The site on this C2 domain-containing protein from Sauria poses an awkward chemical problem. Its strands and neighbouring loops mix small polar side chains with charged groups and scattered hydrophobic ones, so a binder must bury surface while leaving polar atoms with partners. Every structure and outcome here is computed, and none rests on a binding measurement.

The target sequence is: MNAVSLSKTPSEHGDIQFSLSYNDYLGRLTVVVLRARGLKLQDESRAVSVYVKVSLMNHNKLVRSKKTAAVLGSPNPEYNESFSFKANQTELDTASLSLSVLQNTEEKPHMLGRVVVGPYMYSRGKELEHWNEMISKPKELVKQWHALCYST

The starting design, a 93-residue minibinder, is: DEYVIILDVLMENLAVVVEKRGKVSYDDLSKISDDIVDKFVKRLKKYLPDESKERLREIVKQVFKELREVIKDPLDEDELFDAVERIVFKILR

The predicted pose of the binder on its target:
């Protein structure tokens, strides 16, 4: 790359890339968190680190969370970490995944952005398409970029 | 995709063991014979026909070797699957 004027511009709060796969025999959902880009870091102190918290929800209630290792001082962190969650096929209609990008601070983590993927009840557009493609393609990792939101 | 295929085959077969025993111990893993490894390779070959049996065999043996190295107390299903996931992802990275 040479010019910053190329066609792809990050979303206002950055983007996150991850892959999804679902094993319907085991009832397990696999998430591979690949990277984020264009993050707007707070406090740009040199000790700043950023991680992703992946949360399985059911009926909009937290079931389980897992988190990546933190990556130091980058608006374009790479993670390359795989997580899986128990989610029976009968629970998928009311399940969703929330991915939050958090910056460590001295007191408590600060959220830089978030995205939810899930069925039509919880998501739309690219997030819904990713979820549905995951379900339709067993034995495949379905990879997509998603815009991060800082809601409300 | 090679990662999720290998992960799924290993987890699906290990799930049968966990269902019968509740937990998987070092001793359970130490009894994994060449015949058992060959069964995994045969199942993997169904989904990965272009991969050599030798490569698949080396991957499976390495996964069980590393799993034995990290197990101290018997693992329940969630602990076992988390360990297998971490190891397989590392090997195929």

The binder meets the target mainly through helices 1 and 5. Each mutant is built on the running best, initially the starting design, and edited positions always belong to the binder.

If Y to K at position 3 is made, binding is likely to be far poorer. In helix 1, Y3 packs against the target's S82 and hydrogen-bonds to it. The mutant yields no reliable model of the complex, but a flexible, charged lysine is plausibly a poor substitute for that ring and hydroxyl.

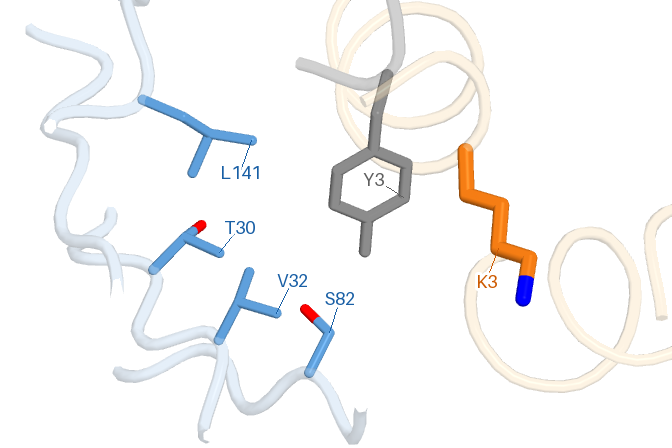
Y to K at position 3 is shown near the target's T30, V32, S82 and L141, with the old side chain gray, the new one orange and target residues blue. The close-ups each come from a single predicted structure, whose polar contacts are dashed; some don't hold up in repeat predictions, and the text doesn't count them.

The mutant with D to E at position 8 and F to V at position 81 has much lower predicted affinity than the running best. D8 hydrogen-bonds to the target's N23 and forms a salt bridge with its K139, while F81, in helix 5, lies against the target's R28. No dependable pose emerges, and either the longer acid or the lost ring could be responsible.

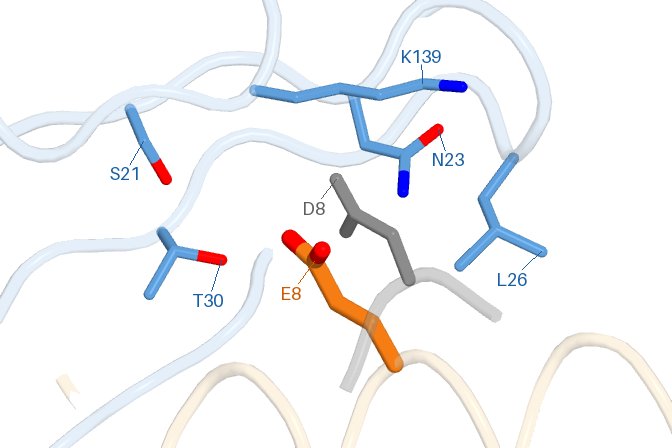
D to E at position 8 is shown with the target's N23, L26 and K139.

Predicted binding after D to S at position 1 and F to Y at position 89 is much weaker. D1, in the opening loop, rests on the target's E140 and L141 and shares a backbone hydrogen bond with its K139. F89 covers the target's V32, N80, E81 and S82. Shortening D1 or burying a new hydroxyl might be costly, but the mutant cannot be placed with confidence.

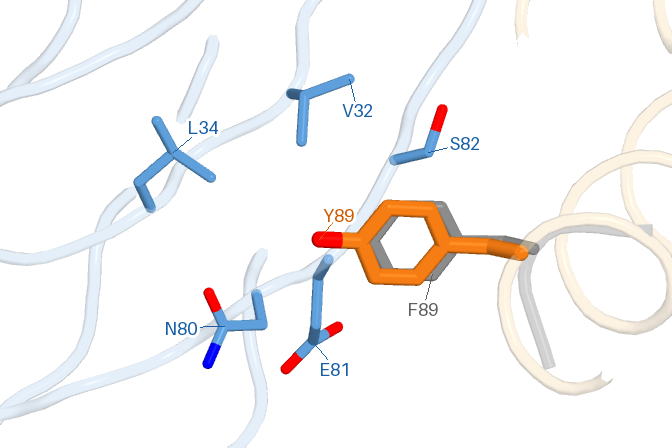
F to Y at position 89 is shown with the target's V32, N80, E81 and S82.

The mutant carrying D to N at position 1 and A to F at position 15 is severely impaired in modelled binding. Asparagine keeps the shape of D1 without its charge, and phenylalanine adds bulk where A15 only grazes the target's L26. With no credible pose, the two effects cannot be separated.

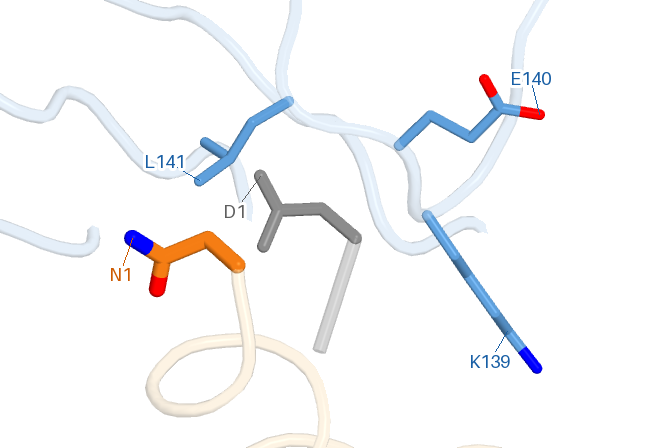
D to N at position 1 is shown with the target's K139, E140 and L141.

Introduced together, I to E at position 5 and Y to Q at position 47 give a predicted affinity that is badly compromised. I5 in helix 1 and Y47 in helix 3 both pack against the target's K139. A lysine has a greasy stem beneath its charge, and removing both hydrophobic neighbours may expose it, although the new arrangement is too uncertain to read.

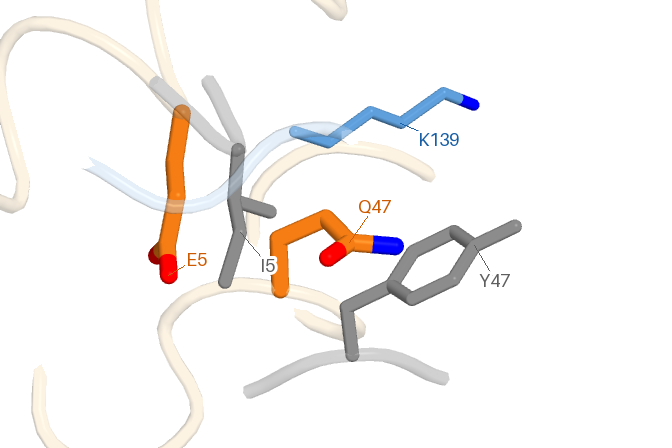
I to E at position 5 and Y to Q at position 47 are shown with the target's K139.

With F to M at both positions 81 and 89, the target is expected to be engaged far worse than by the running best. Methionine is hydrophobic, but lacks the flat, rigid faces that these rings offer to the target's R28 and the patch around its V32. No trustworthy pose results, which suggests that shape matters at one or both positions.

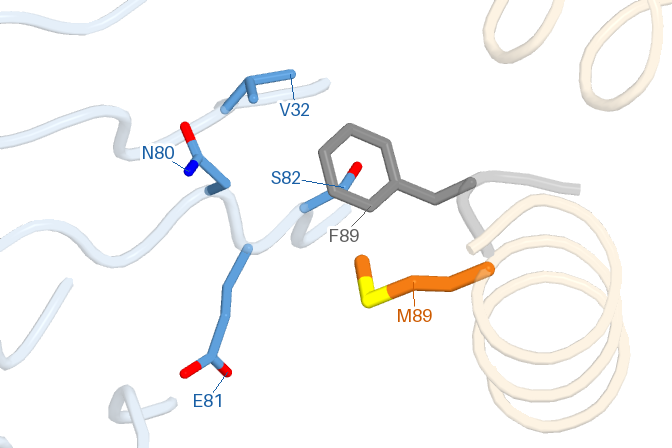
F to M at position 89 is shown with the target's V32, N80, E81 and S82.

If D to E at position 1 is made alone, binding is likely to be far poorer. The charge stays and the side chain grows by one methylene, yet the complex can no longer be modelled reliably. The fit beside the target's E140 and L141 may be length-sensitive, though the old contacts do not explain so large a loss. The starting design remains the running best.

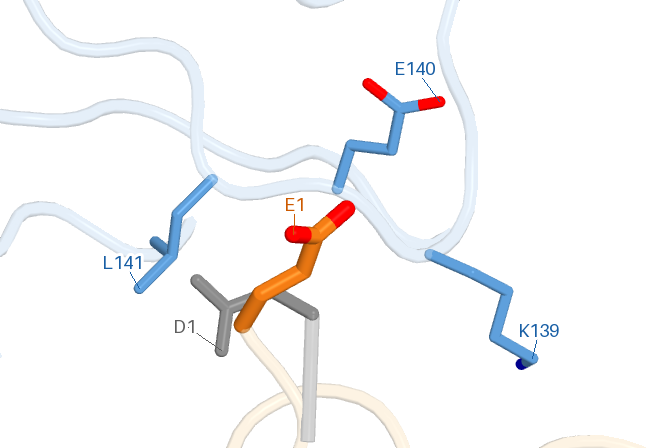
D to E at position 1 is shown near the target's K139, E140 and L141, with the mutant laid onto the earlier design's pose.

The mutant with V to I at position 4 has higher predicted affinity than the running best. V4 packs on the target's loop residues K139, E140 and L141. Isoleucine keeps these and also reaches the target's S21 and T30, apparently filling space between loop and strands. That seems to outweigh losing the D1 backbone hydrogen bond and the D8 salt bridge, both to the target's K139. This mutant becomes the running best.

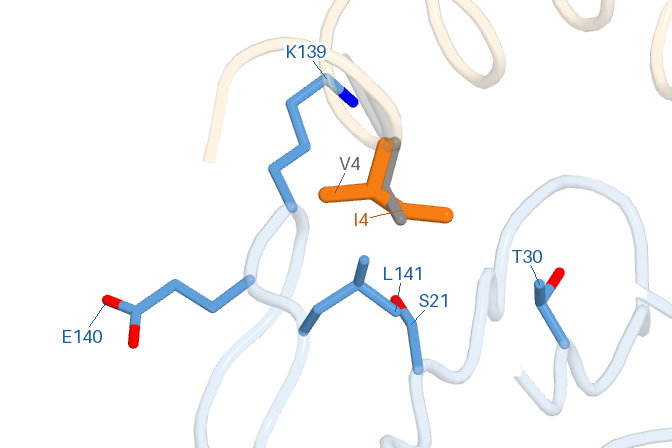
V to I at position 4 is shown with the target's S21, T30, K139, E140 and L141.

Predicted binding after V to P at position 16 and E to R at position 19 is stronger. P16 skims the target's Y25 just as valine does, while R19 brushes the target's Y25 and L26 where glutamate has no lasting contact. Elsewhere, the binder's E85 takes over from D78 in pairing with the target's R28, and D82 loses its salt bridge to the target's K66. These contacts do not clearly explain the gain. Both edits are carried forward.

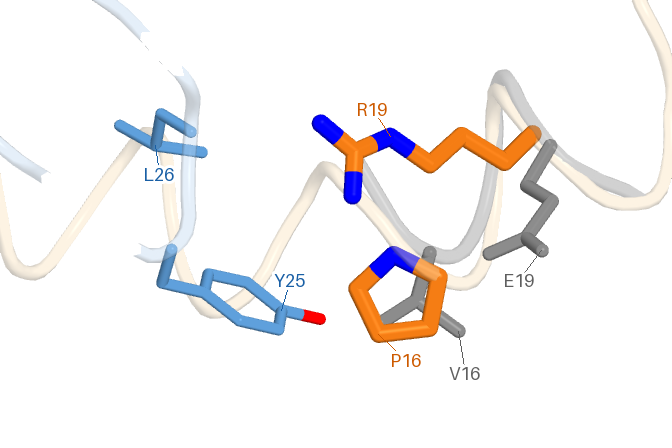
V to P at position 16 and E to R at position 19 are shown with the target's Y25 and L26.

The mutant carrying D to I at position 8 is severely impaired in modelled binding. D8 hydrogen-bonds to the target's N23 and packs on its K139, whereas isoleucine makes only glancing contact with the target's N23, L26 and T30. The binder's I4 also loses some packing, and new salt bridges from helix 5 do not compensate. This spot appears to need a hydrogen-bonding partner, perhaps a short one, given the earlier glutamate mutant.

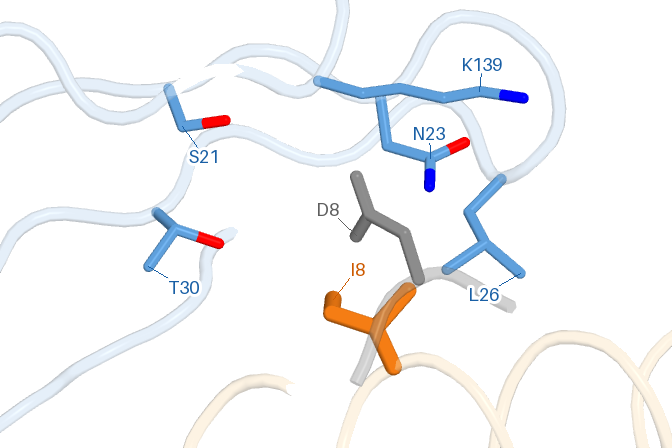
D to I at position 8 is shown with the target's N23, L26, T30 and K139.

Introduced together, D to E at position 1 and V to Y at position 9 give a predicted affinity that is greatly compromised. D1 now hydrogen-bonds to the backbone of the target's L141, but glutamate hardly reaches that residue. Y9 loses valine's faint contact with the target's K139, and I4 gives up much of its packing. The earlier single edit makes glutamate a suspect, without clearing tyrosine.

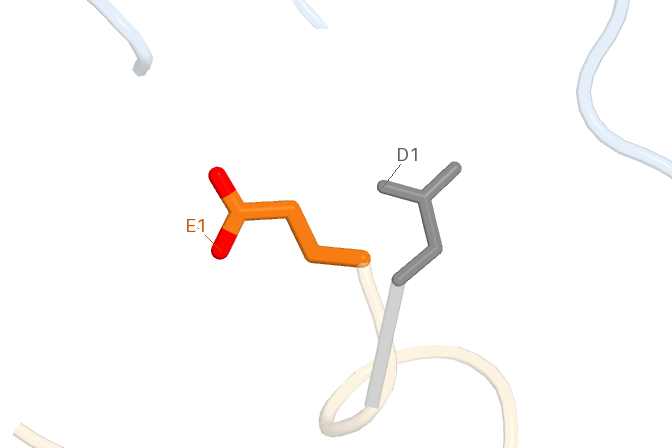
D to E at position 1 is shown with the old binder laid onto the new pose and no target residue close enough to draw.

With I to P at position 4 and F to I at position 89, the target is expected to be engaged far worse than by the running best. P4 merely grazes the target's T30 and S82, and I89 keeps none of the ring's steady contacts. Proline may also disturb helix 1. Two well-packed positions lose their hold at once, so neither can take all the blame.

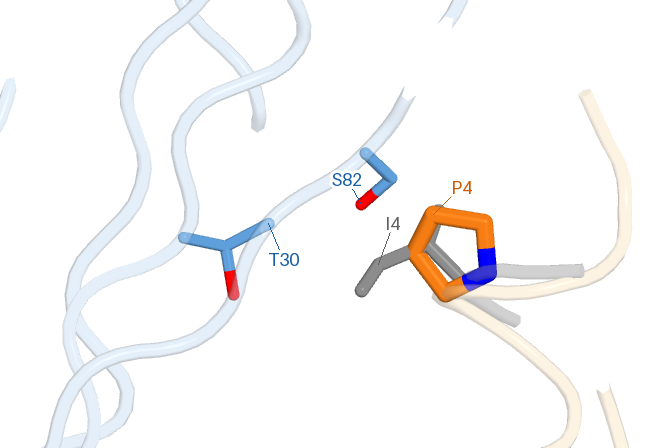
I to P at position 4 is shown near the target's T30 and S82, with the old binder laid onto the new pose.

If Y to E at position 47 and E to A at position 85 are made, binding is likely to be better. E47 replaces tyrosine's packing on the target's K139 with a salt bridge, as the binder's E12 loses its own to that lysine. A85 gives up a salt bridge to the target's R28 and hydrogen bonds to its S82 and S84, keeping only light contact. Meanwhile, the binder's D78 pairs with the target's R28 and R64. The new ion pairs may drive the gain, or alanine may let helix 5 settle better. Both edits join the running best.

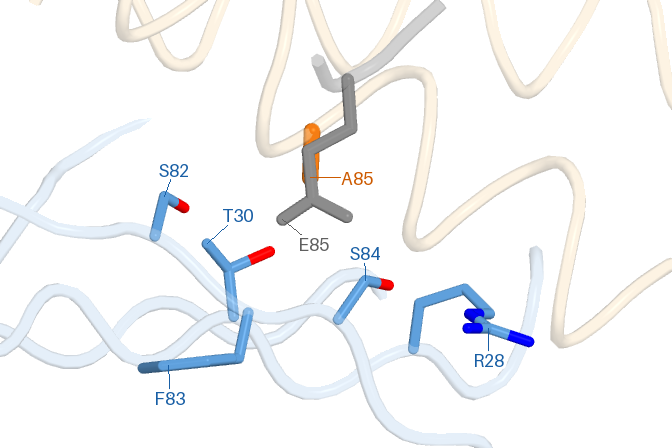
E to A at position 85 is shown with the target's R28, S82, F83 and S84.

The mutant with Y to F at position 3 and A to M at position 85 has lower predicted affinity than the running best. F3 still packs on the target's L141 but cannot hydrogen-bond to its S82. M85 adds packing on the target's S82, F83 and S84, while the binder's D78 loses its bridge to the target's R64. The missing hydroxyl or the added bulk could be the cause.

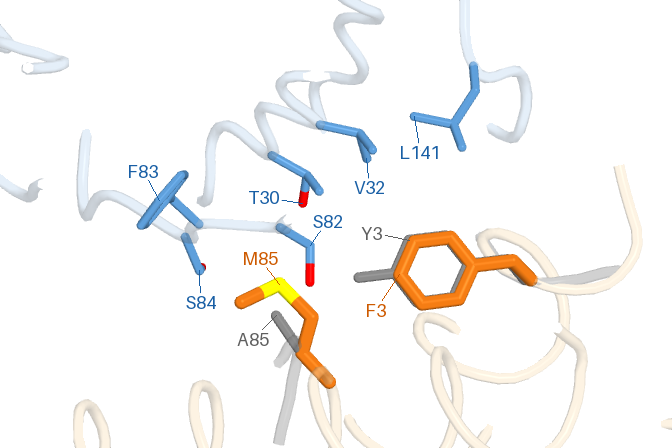
Y to F at position 3 and A to M at position 85 are shown with the target's S82, F83, S84 and L141.

Predicted binding after R to T at position 86 and F to V at position 89 is much weaker. Threonine removes a positive charge near the target's K66, but also loses arginine's packing on the target's F83. Valine leaves the target's V32 and only brushes its N80 and S82. Lost packing seems to outweigh any relief from repulsion.

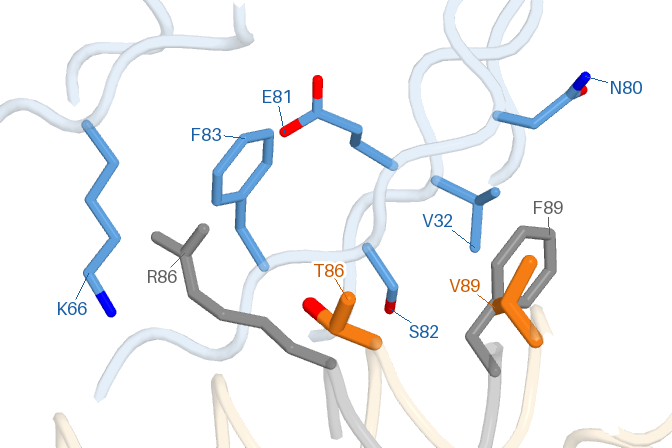
R to T at position 86 and F to V at position 89 are shown with the target's V32, K66, N80, S82 and F83.

The mutant carrying L to H at position 7 is impaired in modelled binding. Leucine scarcely meets the target's T30, whereas histidine hydrogen-bonds to it, but the binder's M11 loses its packing on the target's R28. A new hydrogen bond may not repay the cost of taking a polar ring out of water.

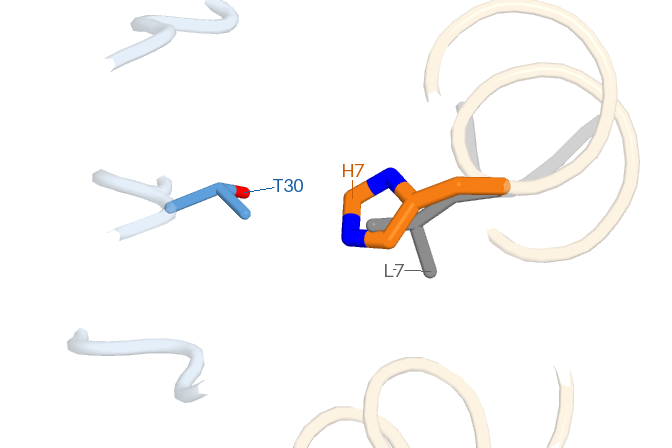
L to H at position 7 is shown with the target's T30.

The overall best design therefore carries I4, P16, R19, E47 and A85. It is predicted to bind far better than the starting design, with a confidently modelled interface.

Its sequence is: DEYIIILDVLMENLAPVVRKRGKVSYDDLSKISDDIVDKFVKRLKKELPDESKERLREIVKQVFKELREVIKDPLDEDELFDAVARIVFKILR

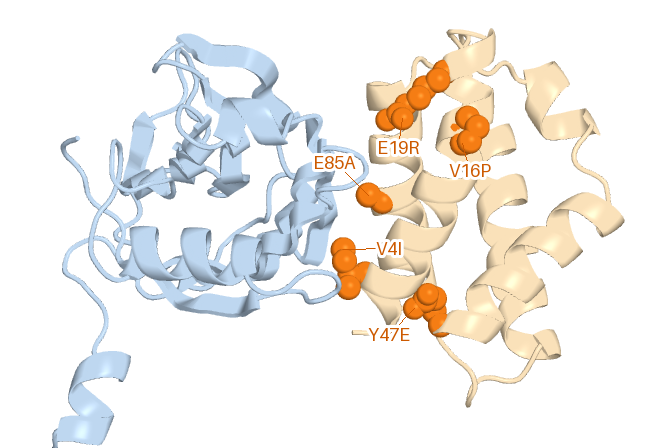
The whole final complex is shown with the target pale blue, the binder pale orange and the side chains that differ from the start as orange spheres.

For this target, the predictions favor isoleucine at binder position 4, spanning the target's strands and its K139 to L141 loop. Around it they favor aspartate at position 1 for the target's L141 backbone, tyrosine at 3 for its S82 and aspartate at 8 for its N23, with the binder's M11 and E12 resting on the target's L26. Acids at positions 47, 78 and 82 complement the target's K139, R28, R64 and K66. Phenylalanines at 81 and 89 and alanine at 85 are also favored, as are P16 and R19, though all on evidence from paired edits. The predictions argue against lengthening D1, putting lysine at 3, histidine at 7 or isoleucine at 8, and replacing the rings of helix 5.